Researcher: The target is UPF0248 protein AYL30_005480 from Candidatus Bathyarchaeota, possibly just one domain of it. Its site spans helices, strands and loops, and the binder is an antibody Fv.

Target sequence: MPKKPRSREIIEQILWDKRFKAEDYILSYVHRGAVGERRNIPLNRILNVKHSWISFIDEEGVESRIPLHRVVEIRNVKTGRRVWAKASA

Starting design: VH: DVQLVESGGGLVQPGGSLRLSCTVSGISVSDLAITWVRQAPGKGLEYIGYINKRGTTNYADSVKGRFTISKDTSKNTVYLQMNSLRAEDTAVYYCARFGPDYLRLDLWGQGTLVTVSS VL: DIQMTQSPSTLSASVGDRVTITCQSSQNDFGPPRLSWYQQKPGKAPKLLIYWASRLQSGVPSRFSGSGSGTEFTLTISSLQPDDFATYYCAGLFENIRWTFGQGTKLEIK

The two are predicted to dock like this:
Amino acid sequence: MPKKPRSREIIEQILWDKRFKAEDYILSYVHRGAVGERRNIPLNRILNVKHSWISFIDEEGVESRIPLHRVVEIRNVKTGRRVWAKASA
Amino acid sequence: DVQLVESGGGLVQPGGSLRLSCTVSGISVSDLAITWVRQAPGKGLEYIGYINKRGTTNYADSVKGRFTISKDTSKNTVYLQMNSLRAEDTAVYYCARFGPDYLRLDLWGQGTLVTVSS
Amino acid sequence: DIQMTQSPSTLSASVGDRVTITCQSSQNDFGPPRLSWYQQKPGKAPKLLIYWASRLQSGVPSRFSGSGSGTEFTLTISSLQPDDFATYYCAGLFENIRWTFGQGTKLEIK
Repeated sequence: MPKKPRSREIIEQILWDKRFKAEDYILSYVHRGAVGERRNIPLNRILNVKHSWISFIDEEGVESRIPLHRVVEIRNVKTGRRVWAKASA
Repeated sequence: DVQLVESGGGLVQPGGSLRLSCTVSGISVSDLAITWVRQAPGKGLEYIGYINKRGTTNYADSVKGRFTISKDTSKNTVYLQMNSLRAEDTAVYYCARFGPDYLRLDLWGQGTLVTVSS
Repeated sequence: DIQMTQSPSTLSASVGDRVTITCQSSQNDFGPPRLSWYQQKPGKAPKLLIYWASRLQSGVPSRFSGSGSGTEFTLTISSLQPDDFATYYCAGLFENIRWTFGQGTKLEIK
């Protein structure tokens, strides 16, 4: 059976496929240290994509790195459509 | 309109020190990430370092330990403190805005000339 | 260390010519295409032309275009104008928020 794409595969598609504009997509991830808090980054701020983590430039110009398992949602901000979401337990 | 203006360039002897200023208008310097880029006479552009909105800095290996980037929000100015200057530091020094989307250096000052010579 | 190599170093051309300048990164696992192109005239600051490899900066004439991915990128001027004789630099943004510039390509009138 085909499996749901991993978040990394969707991120890479949006970043490398010319049909996508990375600035139109937002990635939500779980941020340690705030109860229930998610943080959002536009995909055009992703600096590197590796097998298990991504790096990005935050709103204040600081390079940050998160494990890919913290990614919970990827959404088109123009349409509101979720293009990827983490499965709930 | 946002503008960046460099100042403080001049003639300095080897081993000397000089502080350059990048004065910002039209926006608070606390809302900018600023990159310093230099260009030796007849040569290409060289990255020097940057300072982000929080004041975190990074430097090129060629200047690390000798140059310090800082900012003063009360004067709306970013500084480049240059110590232990050498002849190869002779260049026009530009400050440039790392744009709000963090993809580009979209706004540059006019540059200020530093000459390191005996 | 990552290096950006431009070719040619000098290019002679006439008004109306189509010109292409290339920029090559020393690494093939380049991240998202944070490649920019800058124009610089003598005594002036650099001016941004292209960012994200192919996106035209606001106010830049449409005769300028960029393309490329991976380790090889190009700047094309479709019909050279007198105002376009200048030096062109590519620049990449890499890990640790470091900009690396190509050595430049001087575009001269033939």

How do they meet?

Modeller: All the structures and binding effects here come from computation, not experiment. Numbering is sequential along each chain. VL covers target Leu15, Trp16 and Leu47, while VH meets target Arg45, Ile57 and the stretch from Glu59 to Gly61.

Researcher: What comes of the first round, VH Phe98→Ile + VH Tyr102→His?

Modeller: The pair is predicted to weaken binding. Both original CDR-H3 rings rest on target Ile57, and the tyrosine also meets target Arg45 and hydrogen-bonds to the backbone of Glu59 and Gly61. The variant cannot be placed reliably, so its contacts are unknown. The starting design remains the running best.

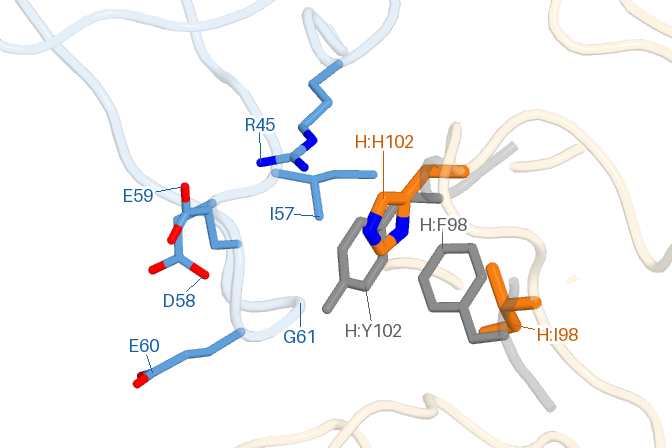
VH Phe98→Ile + VH Tyr102→His, with old side chains gray, new ones orange, and target residues, including Arg45, Ile57 and Gly61, blue. In every panel, a dashed line is a polar contact in that particular model; the description keeps to bonds found in a majority of the models.

Researcher: And VH Asn52→Leu, in CDR-H2?

Modeller: Predicted affinity is lower, so asparagine stays. Its amide hydrogen-bonds to the backbone of target Gly61, which a leucine side chain cannot do. That may explain the loss, though there is no dependable structure of the variant.

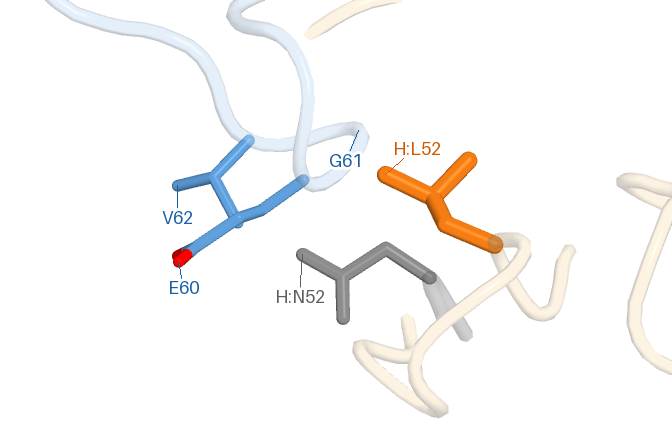
VH Asn52→Leu beside target Glu60, Gly61 and Val62.

Researcher: What about VH Pro100→Gln + VL Ser54→Tyr?

Modeller: This is a predicted gain, and both substitutions enter the running best. In CDR-L2, the serine has no stable partner, whereas tyrosine lies against target Lys18, whose long hydrocarbon stem suits a ring. In CDR-H3, proline grazes target Arg45 and glutamine makes no lasting contact. Elsewhere, VL Gly31 and framework VL Phe73 engage target Trp16, although some packing is lost, including VL Trp52 on target Asn44. The tyrosine is a plausible contributor, but its effect is not isolated.

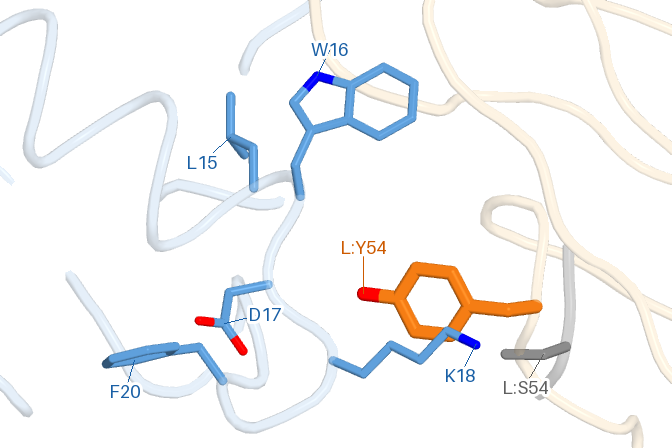
VL Ser54→Tyr near target Trp16, Asp17, Lys18 and Phe20.

Researcher: How does VH Arg54→Lys + VL Gly31→Gln fare?

Modeller: It is predicted to strengthen binding, and both are carried forward. Lysine preserves the CDR-H2 salt bridge to target Glu60. In CDR-L1, glutamine keeps the backbone hydrogen bond to target Trp16 and adds a bond to target Asn48, while VL Asp29 settles against target Lys50. This wider polar contact may be what helps, although the lysine could contribute too.

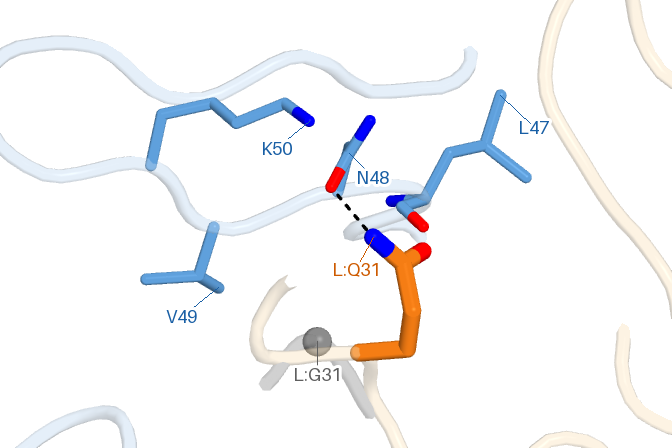
VL Gly31→Gln with target Leu47, Asn48, Val49 and Lys50.

Researcher: What happens with VL Tyr54→Ser + VL Arg55→Asn?

Modeller: A large predicted loss follows, and neither is kept. Serine gives up the contact with target Lys18, and the short, neutral asparagine only brushes target Glu23, where arginine forms a salt bridge. VH Phe98 also leaves target Ile57. CDR-L2 seems to need reach and complementary charge, though the damage cannot be divided between the substitutions.

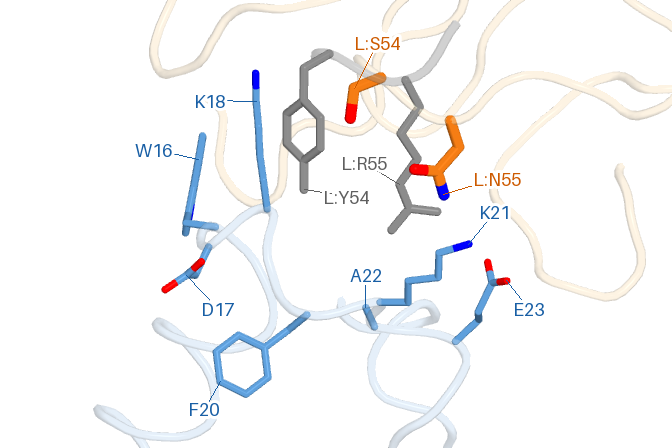
VL Tyr54→Ser + VL Arg55→Asn facing target Lys18, Lys21 and Glu23.

Researcher: And VH Tyr102→Asn?

Modeller: It is predicted to impair binding and is dropped. Tyrosine lies across target Arg45 and Ile57, while asparagine holds on to nothing. VH Gln100 moves onto target Ile57, but VL Phe30 loses its packing. As a lone substitution, this suggests that a small amide cannot replace the ring's broad surface.

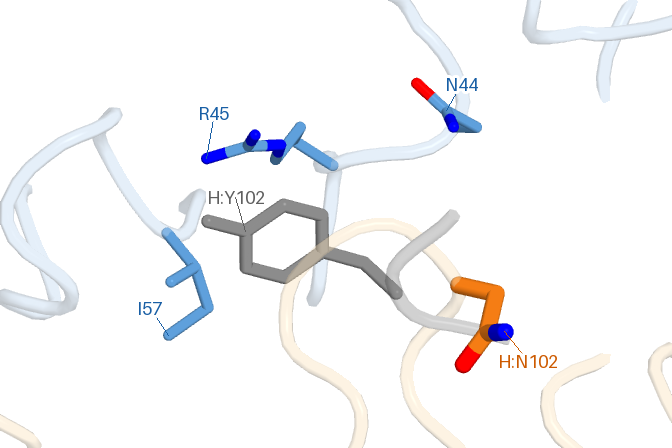
VH Tyr102→Asn beside target Asn44, Arg45 and Ile57.

Researcher: What does VL Pro33→Arg do?

Modeller: Predicted affinity is much lower, so proline stays. This CDR-L1 ring nestles against target Leu15 and Trp16, whereas arginine merely skims them and target Lys18. A long, charged chain probably suits this nonpolar spot poorly, especially near a lysine, and proline may also hold the loop in shape. Across the interface, VH Asn52 loses its bond to target Gly61.

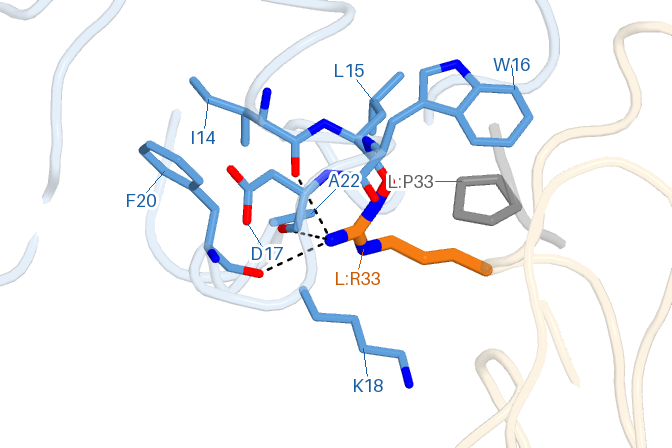
VL Pro33→Arg near target Leu15, Trp16 and Lys18.

Researcher: How about VH Tyr102→Ser + VL Tyr54→Asn?

Modeller: Together they are predicted to be damaging, and the running best stands. Serine loses the packing on target Arg45 and Ile57. Asparagine still meets target Lys18 and adds a hydrogen bond to the backbone of target Trp16. The binder shifts, bringing VH Asp101 into a salt bridge with target Arg45, but the new polar contacts apparently do not make up for the missing rings.

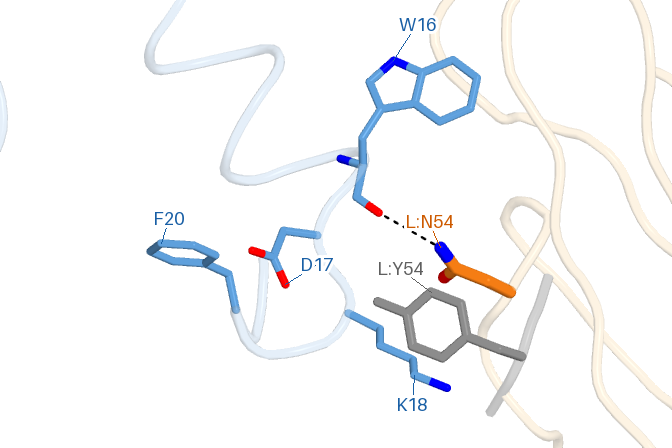
VL Tyr54→Asn with target Trp16, Asp17, Lys18 and Phe20.

Researcher: What follows from VH Tyr50→Ile + VL Gln27→Arg?

Modeller: Predicted affinity is about the same, and the pair is not adopted. The CDR-H2 tyrosine only grazes target Gly61, so isoleucine's lack of contact may cost little. In CDR-L1, a glutamine that brushes target Asn48 becomes an arginine near target Lys50. Those like charges could repel, but the pair shows no net penalty.

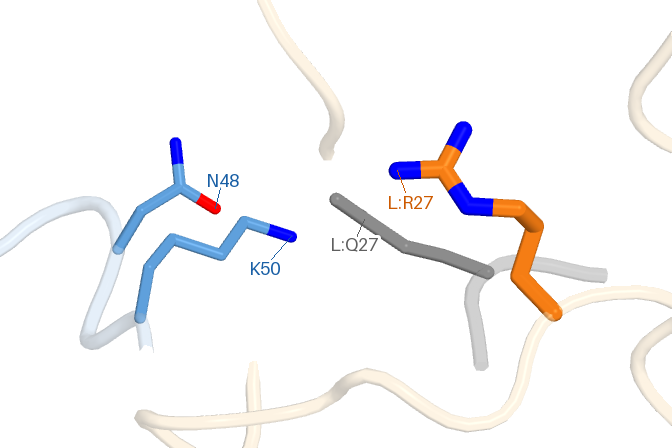
VL Gln27→Arg near target Asn48 and Lys50.

Researcher: And VH Ala33→His, in CDR-H1?

Modeller: It is predicted to improve binding and joins the running best. Neither alanine nor histidine makes a persistent contact with the target, and elsewhere VL Phe30 comes away from target Trp16. The contacts do not explain this gain.

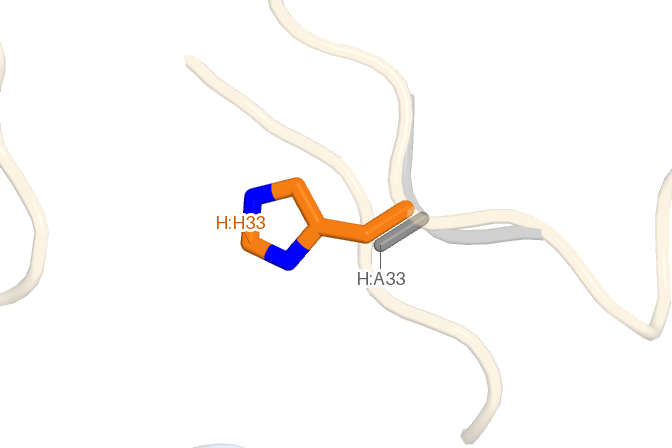
VH Ala33→His, with no target residue close enough to draw.

Researcher: What is the effect of VH Thr56→Ile?

Modeller: It is predicted to be tolerated, with no clear benefit, so threonine stays. This CDR-H2 residue already touches target Val62, and isoleucine extends the contact to target Glu60. Extra hydrocarbon beside a charged loop residue may offer little.

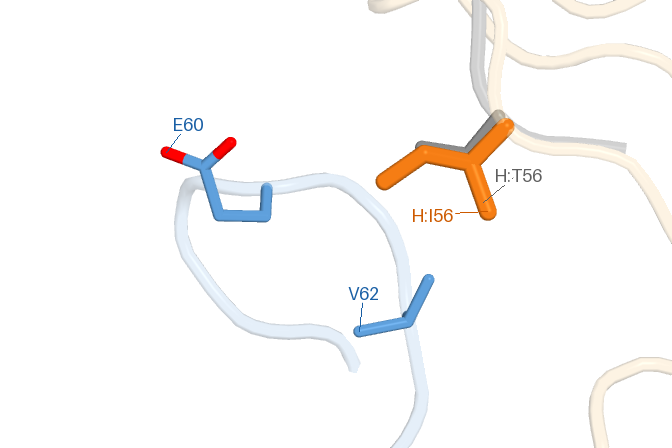
VH Thr56→Ile beside target Glu60 and Val62.

Researcher: And VL Ile97→Met, in CDR-L3?

Modeller: Predicted binding is essentially unchanged, and the running best stands. Isoleucine sits on target Ile57 and Val62. The longer methionine also reaches target Leu47, but VL Leu93 loses its contact there, so hydrophobic packing seems simply to be redistributed.

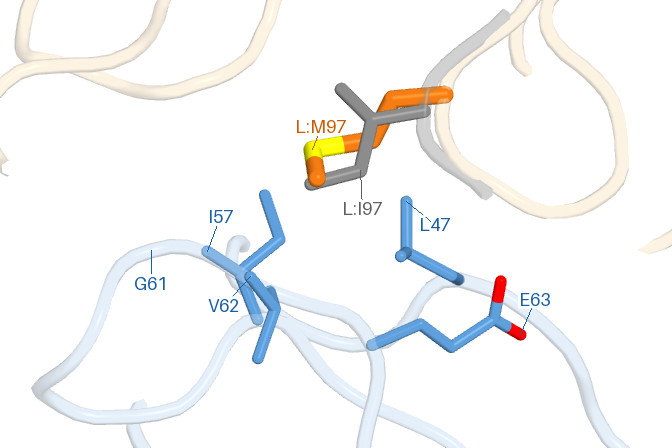
VL Ile97→Met among target Leu47, Ile57 and Val62.

Researcher: How does VH Asp101→Gly + VH Tyr102→Leu turn out?

Modeller: It is predicted to weaken binding sharply and is discarded. The aspartate's backbone hydrogen bond to target Asn44 gives way to a glancing contact, and leucine retains target Ile57 but not Arg45. The binder repositions, with VL Arg34 gaining a salt bridge to target Glu63 and VL Pro32 leaving target Leu15. Glycine may loosen CDR-H3 just as leucine shrinks its contact surface.

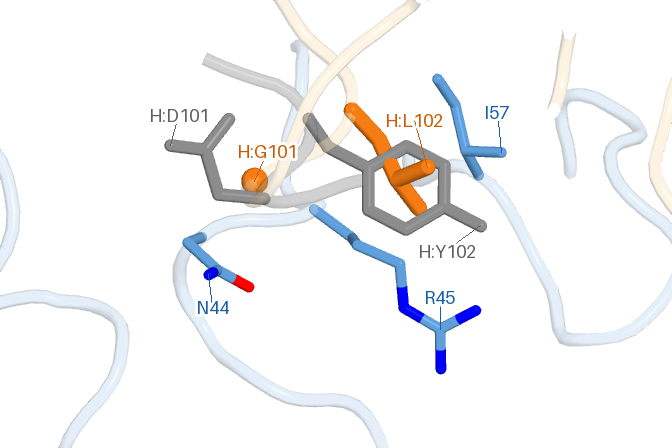
VH Asp101→Gly + VH Tyr102→Leu with target Asn44, Arg45 and Ile57.

Researcher: What about VH Lys54→Arg + VL Ile97→Leu?

Modeller: The predicted effect is neutral, so neither is taken up. In the current running best, lysine only leans on target Glu60; arginine forms a salt bridge there and bonds to the backbone of target Glu59. Leucine keeps target Ile57 and trades Val62 for Leu47. Meanwhile, VL Asp29 loses its packing on target Lys50 and VL Leu93 leaves target Leu47, so gains and losses may cancel.

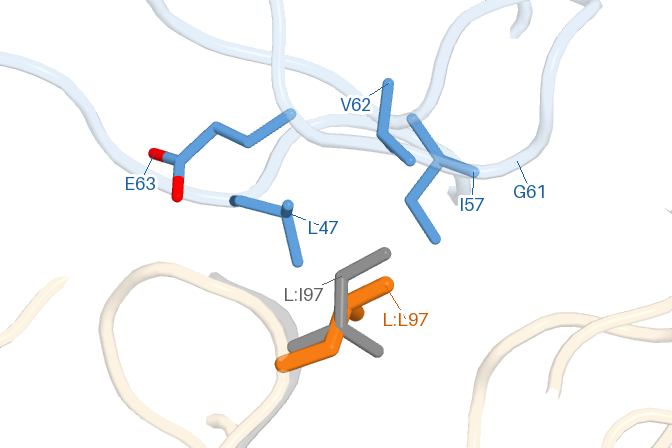
VL Ile97→Leu near target Leu47, Ile57 and Val62.

Researcher: And VH Tyr102→Phe + VL Tyr54→Met?

Modeller: That is a predicted loss, and both tyrosines stay. Phenylalanine still covers target Arg45 and Ile57 and adds Glu59 and Gly61, while methionine still meets target Lys18. However, VH Thr56 and VL Ile97 both part from target Val62. The local contacts offer no clear explanation, and the pairing prevents us from blaming phenylalanine's missing hydroxyl.

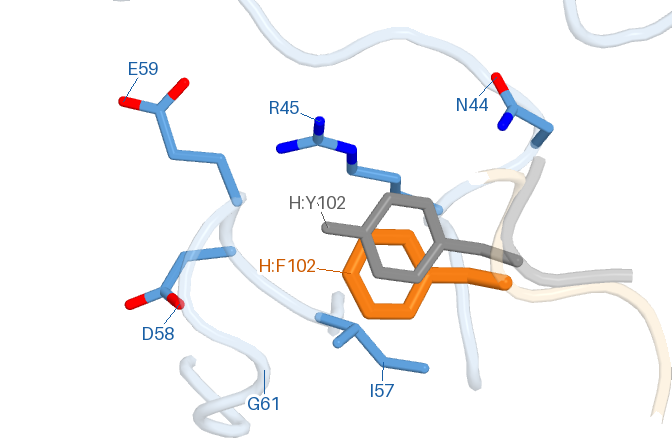
VH Tyr102→Phe beside target Arg45, Ile57, Glu59 and Gly61.

Researcher: What comes of VH Tyr50→Glu + VH Tyr102→His?

Modeller: The combination is predicted to impair binding and is set aside. Glutamate loses the faint touch on target Gly61. Histidine leaves target Arg45 and Ile57 to hydrogen-bond with target Glu23 and Asn44. As the binder shifts, VH Asn52 loses its bonds to the backbone of target Glu60 and Gly61. The smaller, more polar ring may be a poor substitute, though the added negative charge could also matter near this acidic loop.

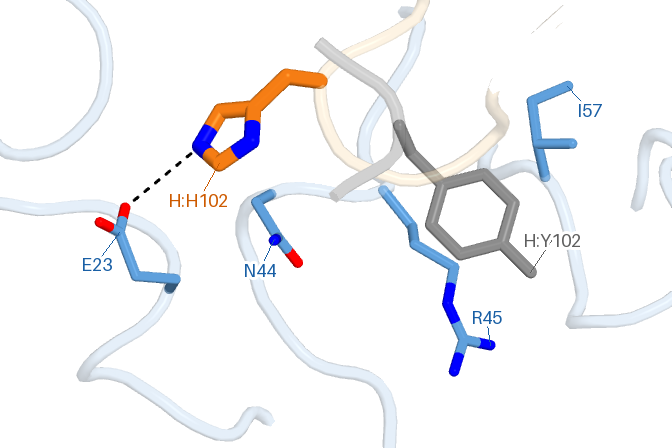
VH Tyr102→His with target Glu23, Asn44, Arg45 and Ile57.

Researcher: How does VL Pro32→Leu fare?

Modeller: It is predicted to be tolerated without improving binding, so proline remains. Both residues fit against target Leu15, Ile46 and Leu47. Leucine also reaches target Asn48, and VL Phe30 returns to target Trp16. Either nonpolar side chain seems adequate at this CDR-L1 position.

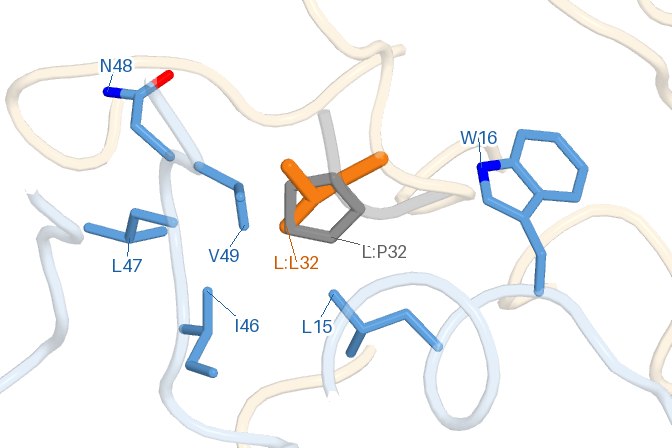
VL Pro32→Leu among target Leu15, Ile46, Leu47 and Asn48.

Researcher: Which design is best overall?

Modeller: The one from round ten, whose predicted affinity is far higher than the starting design's and whose interface is modelled with confidence. It carries VH Ala33→His + VH Arg54→Lys + VH Pro100→Gln + VL Gly31→Gln + VL Ser54→Tyr.

Final design: VH: DVQLVESGGGLVQPGGSLRLSCTVSGISVSDLHITWVRQAPGKGLEYIGYINKKGTTNYADSVKGRFTISKDTSKNTVYLQMNSLRAEDTAVYYCARFGQDYLRLDLWGQGTLVTVSS VL: DIQMTQSPSTLSASVGDRVTITCQSSQNDFQPPRLSWYQQKPGKAPKLLIYWAYRLQSGVPSRFSGSGSGTEFTLTISSLQPDDFATYYCAGLFENIRWTFGQGTKLEIK

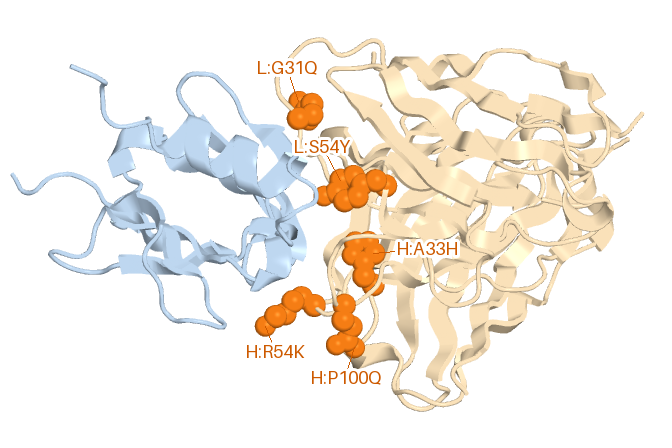
The whole final complex, with the target pale blue, the binder pale orange, and side chains that differ from the start as orange spheres.

Researcher: So what does this target want from a binder?

Modeller: The predictions favor nonpolar packing bordered by well-placed polar groups. In VH, they favor Tyr102 across target Arg45 and Ile57, since every variant replacing it fares worse, and the amide of Asn52 against the target backbone at Glu60 and Gly61. VH Phe98 adds packing on target Ile57, and either lysine or arginine at VH position 54 suits target Glu60. VH His33 is favored for reasons that remain unclear.

In VL, they favor compact Pro33 on target Leu15 and Trp16. Paired substitutions also support VL Tyr54 on target Lys18, VL Arg55 opposite target Glu23, and VL Gln31 near target Trp16. VL positions 32 and 97 accept the other nonpolar side chains tried.

The predictions argue against shrinking VH Tyr102, making VH Asn52 hydrophobic, putting arginine at VL position 33, or stripping CDR-L2 of both Tyr54 and Arg55. Extra contacts alone do not reliably raise predicted affinity, so each should be weighed against what the rest of the interface gives up.